Binder variants for the GAIN-B domain of bovine adhesion G protein-coupled receptor E5

The target is the GAIN-B domain of adhesion G protein-coupled receptor E5 from Bos taurus.

Target sequence: TYRSLDNTELSLVVQEQGKGNVTVGQSHARMLLDWAVAAAAEESGPTVVGILSSQNMKKLLANASLKLDSEKLKETYKSPVRGAKVTLLSAVSSVFLSNTNTEKLDSNVSFAFALHEQPELKPRQELICAFWKKDSNGNGSWATTGCWKMGRGNGSITCQCSHLSSFAILMAHYDVE

Starting minibinder, the first reference: HDDDGDDDDEKKELRELLKKTMKDFYKAYMIIVKVARKNKIKLDEPKYVNRLFEIIYYYIRNN

Predicted structure:
């Protein structure tokens, strides 16, 4: 298991065999997965699972125009609305396994993402469990497909996802005028 | 007089933060490779770190 002392944290777990749940992560993000998911590939020997989290991404992207995926906008808007202002509330955390099939997992993985700020949600505001999605043209957006917000506690947002990706908690403010 | 100075200072701070962040990502990559090599795990590609680079590059390039 490894970590950096800066706003960038790397957490690794290596196991050859095991049952039950494995927790990986530090202050910015933690995940809990069933080791059977991590070792599902037909490989002998150890498996590595890890999280690389960067709090610096909040400041680097502070003035960026973050976009939600069109599928998420359709789910949120039952009628035409003007749009959403989106900001990054957590570190961005990239999650990986040594096996190669992370697009569809046999069971969901639970995440807890720490919020640096503890917002009080106002009407038309939403906290979103999101992942970075890039299309074939190189354009990117934040999507929610296969991820669900499970709750809020201890200064963190808990999500479950059926895939591994680069995740963050976003705050959306929907403009209905 | 000093009108552009505040913009230049903010851009300089963001460039330094970017440099530090990229250096941290490189350190993380080297640790991952060392751990994989020690355990005879085939994980040589940097794509997991590259995802974070892609996000940064996408948004900074569009500024």
């Amino acid at each position: 298991t490894y970590r950096s002392l800066d706003n960038t944290e790397l957490s690794l777990v290596v196991q050859e065999q095991g049952k039950g749940n494995v927790t990986v992560g530090q202050s910015h993000a933690r995940m809990l997965l069933d080791w059977a998911v991590a070792a599902a590939a037909e490989e002998s020997g150890p498996t590595v699972v890890g999280i690389l989290s960067s709090q610096n991404m909040k400041k680097l992207l502070a003035n960026a125009s973050l976009k939600l995926d069109s599928e998420k906008l359709k789910e949120t808007y039952k009628s035409p609305v003007r749009g959403a202002k989106v900001t990054l509330l957590s570190a961005v955390s990239s999650v990986f396994l040594s096996n190669t099939n992370t697009e569809k997992l046999d069971s969901n993985v639970s995440f807890a993402f720490a919020l640096h700020e503890q917002p009080e949600l106002k009407p038309r505001q939403e906290l979103i469990c999101a992942f970075w999605k890039k299309d074939s043209n190189g354009n990117g957006s934040w999507a929610t497909t296969g991820c669900w917000k499970m709750g809020r506690g201890n200064g963190s947002i808990t999500c479950q996802c059926s895939h591994l990706s680069s995740f963050a908690i976003l705050m959306a403010h929907y403009d209905v005028e | 007089h000093d009108d552009d100075g505040d913009d230049d200072d903010e851009k300089k701070e963001l460039r330094e933060l970017l440099k530090k962040t990229m250096k941290d990502f490189y350190k993380a990559y080297m640790i991952i490779v060392k751990v994989a090599r020690k355990n005879k795990i085939k994980l040589d590609e940097p794509k997991y770190v590259n995802r974070l680079f892609e996000i940064i590059y996408y948004y900074i390039r569009n500024n």

Every structure and binding effect described here is computed rather than measured.

What do L17I, I32T and Y59F do together? In the binder's first helix, Leu17 touches target Asn56, Lys59 and Leu60, and Ile32 touches target Leu10, Leu12 and Phe96. In its second, Tyr59 lies against target Leu61, Ala64, Leu66 and Trp132 and hydrogen-bonds to Trp142.

Predicted affinity rises, and this becomes the reference. Ile17 keeps target Lys59 and Leu60, Thr32 keeps Leu12 and Phe96, and Phe59 moves to Leu60. These sparser contacts do not explain the gain.

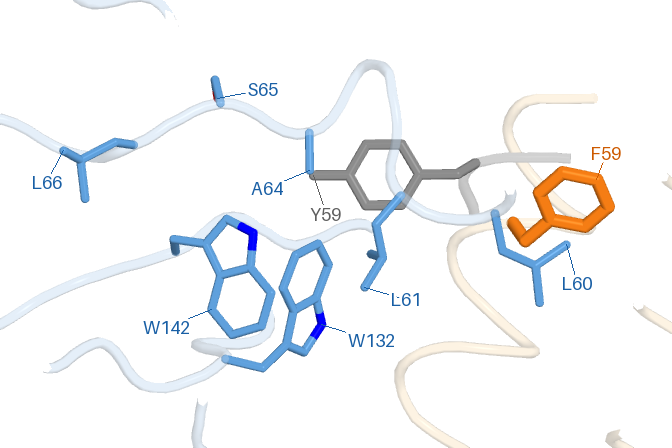
Y59F near target Leu60, Trp132 and Trp142, with the old side chain gray, the new one orange and target residues blue. Throughout, dashed lines are the polar contacts of just the one model drawn; the discussion ignores those that don't recur across predictions.

Does V35T matter, where the first helix meets target Leu12?

Predicted binding holds steady, and the reference stays. Threonine still touches Leu12, probably because it shares valine's branched shape.

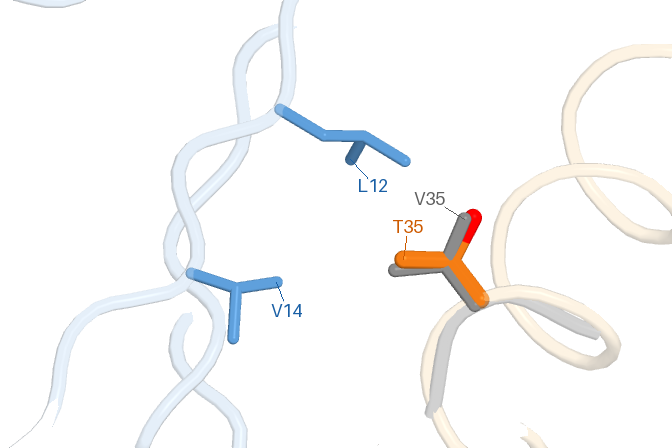
V35T beside target Leu12 and Val14.

How do I17L, K27E and K42Y fare? Binder Ile17 rests on target Lys59 and Leu60, Lys27 meets target Tyr2, and loop residue Lys42 grazes target Ser98.

The modelled interaction gets weaker. Leu17 regains target Asn56, but Glu27 leaves Tyr2 and Tyr42 finds no lasting partner. Losing lysine's contact with the aromatic ring may contribute.

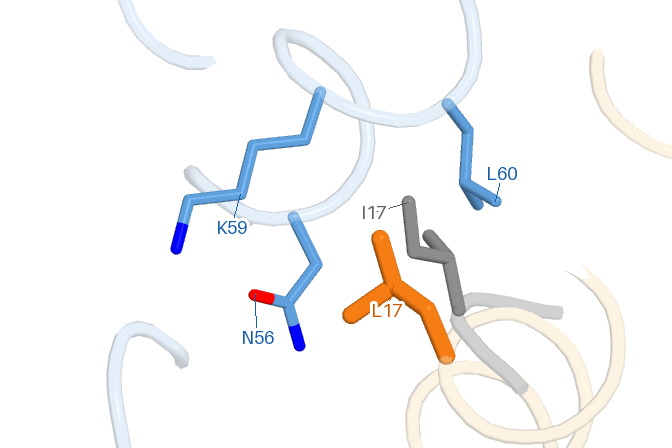
I17L beside target Asn56, Lys59 and Leu60.

What follows from E13Y, L43H and I55S? Binder Glu13 forms a salt bridge with target Lys59, loop residue Leu43 touches target Ser98, and second-helix Ile55 covers target Met57, Leu61 and Trp132.

Predicted affinity falls sharply, and the binder shifts. Tyr13 hydrogen-bonds to target Lys59, His43 pairs backbones with Ser98, and Ser55 bonds to Trp132 and the Gly138 backbone. The new bonds apparently cannot offset the disturbance, which includes binder Asp24 leaving target Thr8.

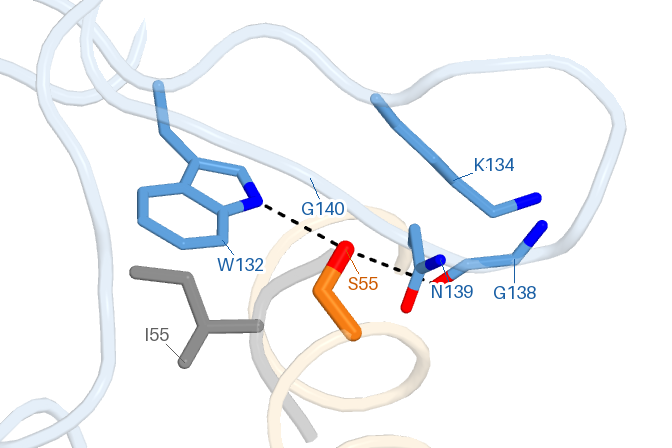
I55S near target Trp132 and Gly138, with the old binder laid onto the new pose.

What about E13W, I17L and I31L? These first-helix changes replace the salt-bridge partner of target Lys59, the isoleucine on Lys59 and Leu60, and the isoleucine on target Tyr2 and Leu10.

Predicted binding is much the same, so none is kept. Trp13 leans on target Lys59, Leu17 touches Asn56 and Leu60, and Leu31 keeps its partners, suggesting that the salt bridge is dispensable.

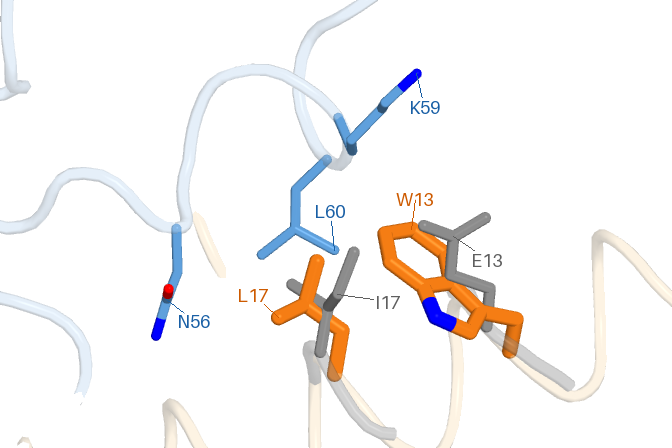
I17L and E13W near target Asn56, Lys59 and Leu60.

What does R61K do in the second helix, where arginine touches target Asn139 and hydrogen-bonds to the Asn137 backbone?

Predicted affinity hardly moves, and arginine stays. Lysine makes the same backbone bond, so either long, positive side chain seems to serve.

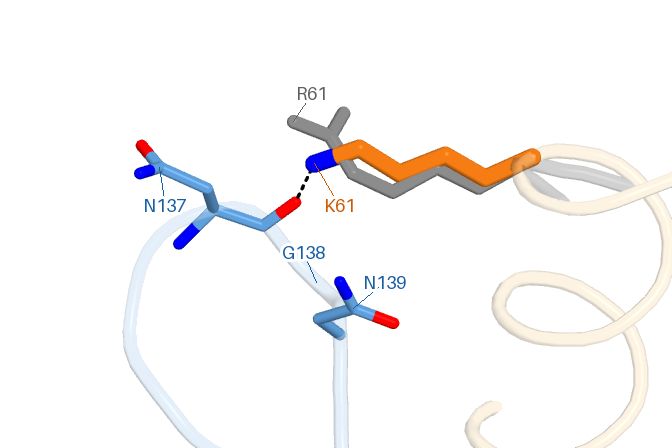
R61K beside target Asn137 and Asn139.

How does the second helix take N50Y, R51Y and R61L? Its Asn50 grazes target Lys134, and Arg61 holds target Asn137 and Asn139. Its Arg51 touches target Ser94 and Ser165 and hydrogen-bonds to the backbones of Val95 and Leu164.

Predicted binding is weaker. Tyr50 and Leu61 have no stable partners, and Tyr51 only brushes target Ser94 and Ser166. The likely cost is the arginines' hydrogen bonding to backbone carbonyls.

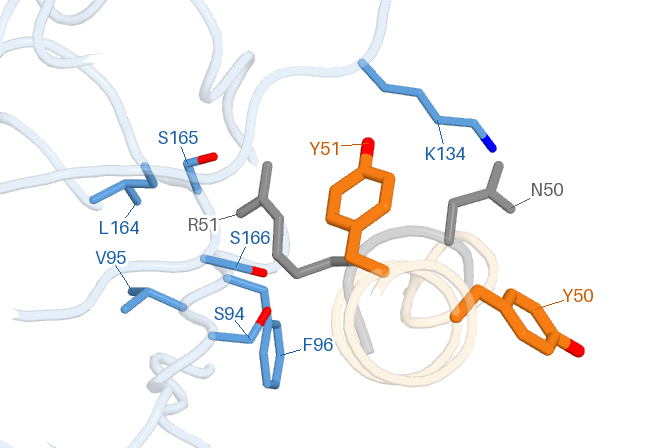
R51Y and N50Y near target Ser94, Val95, Lys134 and Leu164.

What happens when I55G removes the side chain lying on target Met57, Leu61 and Trp132?

The modelled interaction gets stronger, making this the reference. Gly55 scarcely reaches the target, but binder Leu18 now meets target Leu60, and binder Thr21 meets Met57 and Leu60. Removing the branched isoleucine may let the helices settle more comfortably.

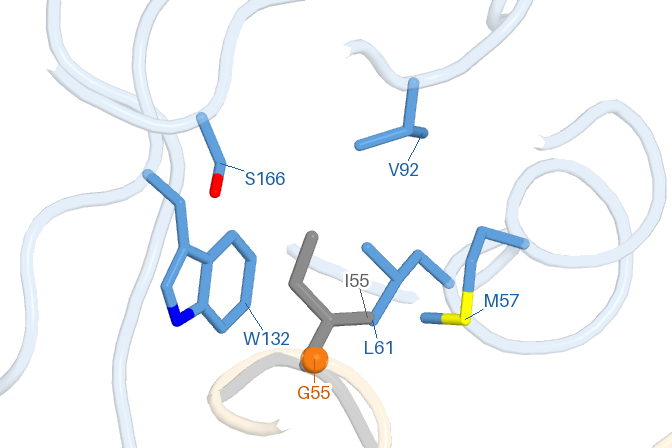
I55G near target Met57, Leu61 and Trp132.

What comes of L52F, where the second helix's Leu52 touches the target's own Leu52?

Predicted affinity falls. Phe52 only skims target Met57, the binder moves, and its Thr21 loses Met57 and Leu60. The ring probably lacks room among its present neighbours.

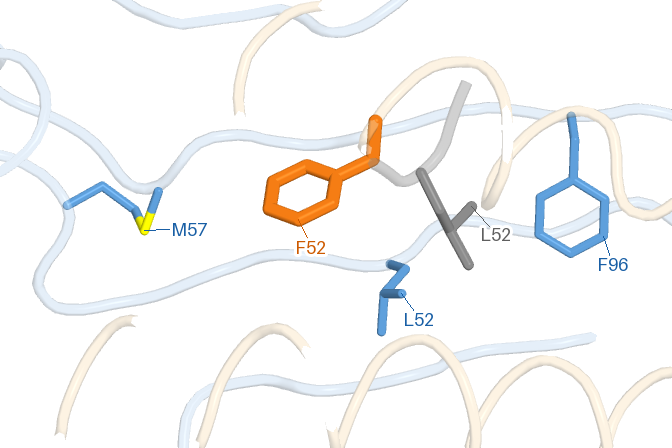
L52F near target Leu52, Met57 and Phe96.

How does L14Q play out, replacing a first-helix leucine that rests on target Lys59?

The modelled interaction is about as strong, and the reference stands. Gln14 merely grazes target Leu60, so the leucine's contact appears to add little.

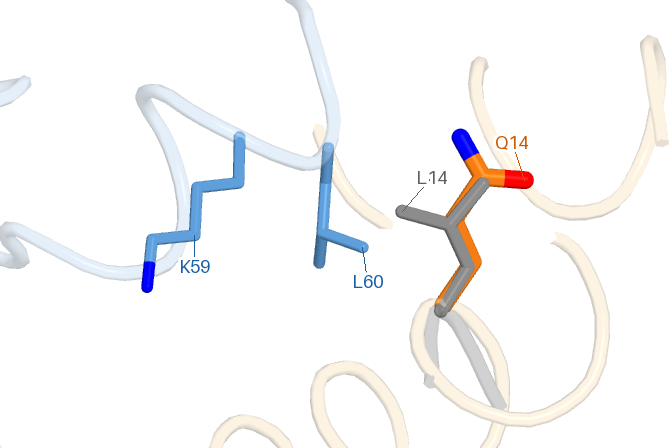
L14Q near target Lys59 and Leu60.

What is the effect of I31Y, at the isoleucine against target Tyr2 and Leu10?

This step weakens predicted binding. Tyr31 keeps Tyr2 but trades Leu10 for target Leu12, and the displaced binder loses the hydrogen bond from its Asp24 to target Thr8. Since leucine is tolerated in an earlier combination, the site seems to prefer a medium aliphatic side chain.

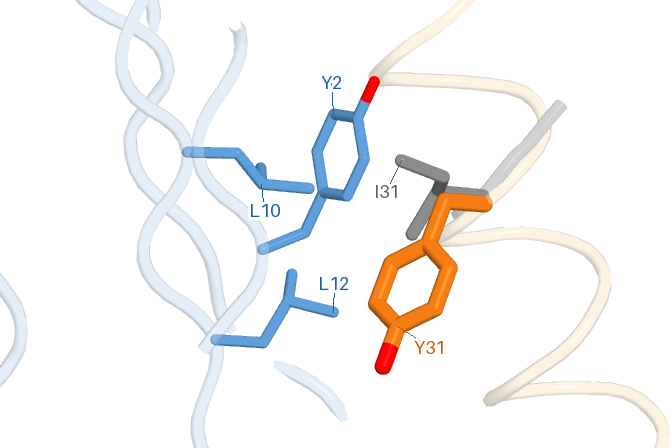
I31Y among target Tyr2, Leu10 and Leu12.

What if L52F comes with F25N and Y48L? First-helix Phe25 touches target Leu52, Ser54 and Met57, while second-helix Tyr48 and Leu52 touch target Phe96 and Leu52, respectively.

Predicted affinity stays level, and the reference is retained. The binder shifts, with Asn25 making only glancing contact, Leu48 on target Phe96, and Phe52 on target Leu52 and Phe96. Smaller neighbours may make room for the ring.

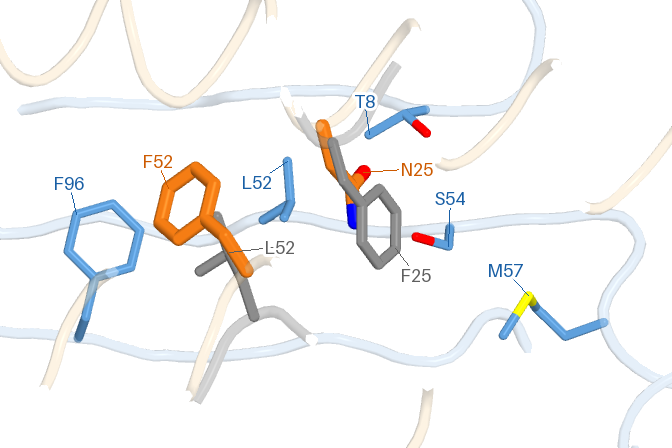
F25N and L52F near target Leu52, Ser54 and Phe96.

What does G55M bring, where glycine hardly reaches target Met57 and Leu61?

There is little difference in predicted binding, so glycine stays. Met55 contacts target Met57, Leu61, Val92, Trp132 and Ser166. Bulk evidently fits here, which suggests that isoleucine's drawback is its shape.

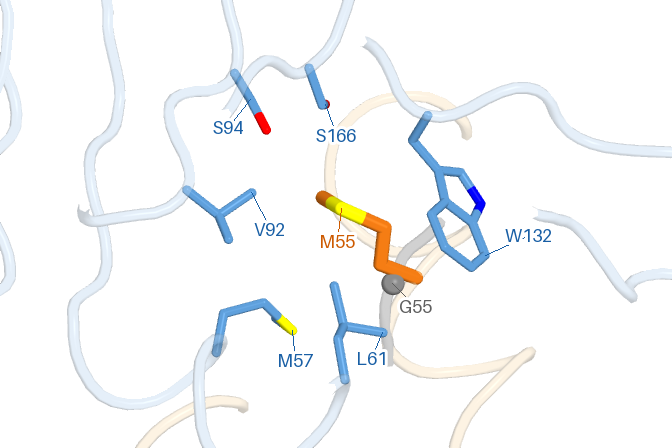
G55M among target Met57, Leu61, Val92, Trp132 and Ser166.

Where do E16K, F25N and N50D lead? Binder Glu16 has no lasting partner, Phe25 lies on target Leu52, Ser54 and Met57, and Asn50 brushes target Lys134.

Predicted affinity is essentially unchanged, and the changes are set aside. Lys16 stays free, Asn25 touches target Leu52, and Asp50 forms a salt bridge with Lys134. Either each effect is small or they cancel.

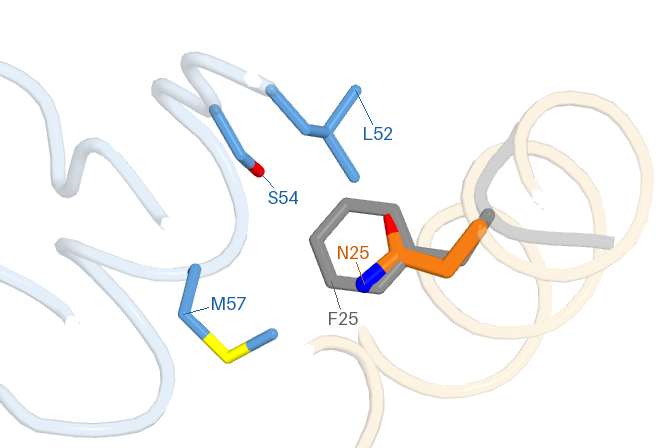
F25N beside target Leu52, Ser54 and Met57.

How does the binder's loop respond to L43Y, at the leucine touching target Ser98?

The modelled interaction gets much weaker. Tyr43 reaches target Leu97 as well as Ser98, but the binder is repositioned, its Thr21 losing target Met57 and its Asp24 the bond to Thr8. Histidine here also accompanies a large drop, so a ring may disturb how the loop seats the helices.

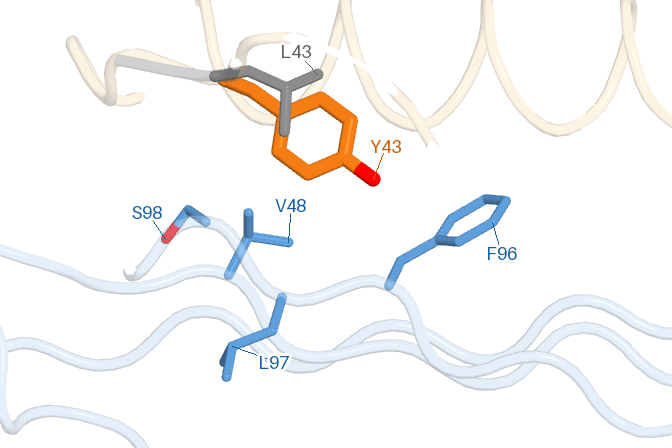
L43Y near target Leu97 and Ser98.

What results from V35F, N39W and L52W, at binder residues that touch target Leu12, Val14 and Leu52, respectively?

Predicted binding is far weaker. Phe35 spreads over target residues including Leu12, Val14 and Val48, Trp39 keeps Val14, and Trp52 meets Met57 and Val92 and hydrogen-bonds to Ser94 and Ser166. Yet the binder shifts, and its Ile17 loses target Asn56 and Lys59. The large rings probably make their contacts at the expense of the overall fit.

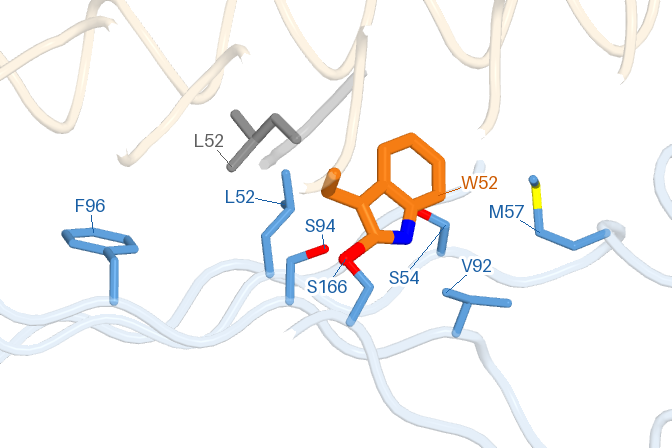
L52W near target Met57, Val92, Ser94 and Ser166.

How do F25N, V35T and Y48L combine? Binder Phe25 covers target Leu52, Ser54 and Met57, Val35 meets target Leu12, and Tyr48 meets target Phe96.

Predicted affinity rises slightly, giving a new reference. Asn25, Thr35 and Leu48 keep target Leu52, Leu12 and Phe96, respectively, and binder Arg61 regains its bond to the target's Asn137 backbone. These side chains seem sufficient, though no one change can be credited.

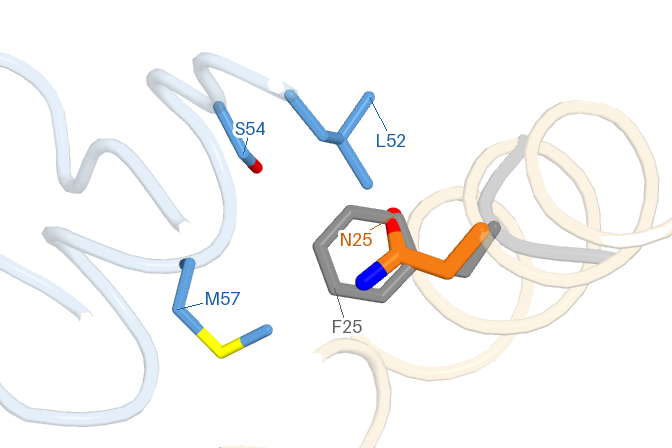
F25N against target Leu52, Ser54 and Met57.

This design is the best overall, with far stronger predicted binding than the start and a confidently modelled interface. It carries L17I, F25N, I32T, V35T, Y48L, I55G and Y59F.

Final sequence: HDDDGDDDDEKKELREILKKTMKDNYKAYMITVKTARKNKIKLDEPKLVNRLFEGIYYFIRNN

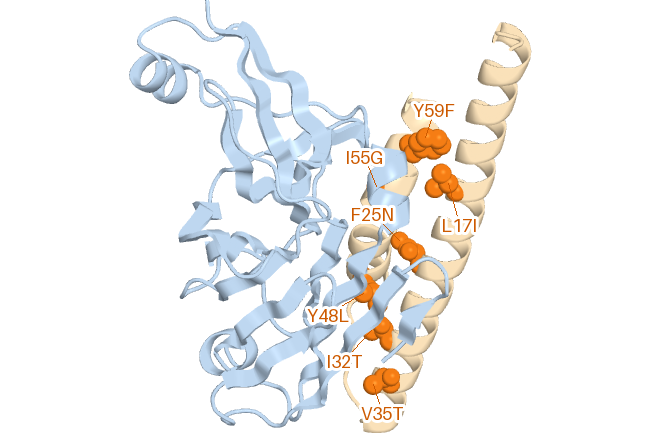
The final complex, with the target pale blue, the binder pale orange and side chains that differ from the start as orange spheres.

The predictions favor modest side chains along the target's strands: an aliphatic residue at binder position 31 on target Tyr2 and Leu10, compact ones at 28, 32 and 35 around Leu10 and Leu12, and leucines at 48 and 52 on Phe96. In the binder's loop, the favored design keeps Ile41 on target Val14 and Val48 and Leu43 on Ser98. Binder Ile17, Leu18, Thr21 and Phe59 give largely nonpolar cover to Leu60 on the target's helix, while position 55 accepts glycine or methionine.

The predictions also favor keeping the polar links, from binder Lys20 to target Asp6, Asp24 to target Thr8, and Arg51 and a positive residue at 61 to the target backbone. They disfavor rings at binder positions 31 and 43, and at 52 unless its neighbours shrink. Extra local contacts tend to bring no predicted benefit when they move the rest of the binder out of place.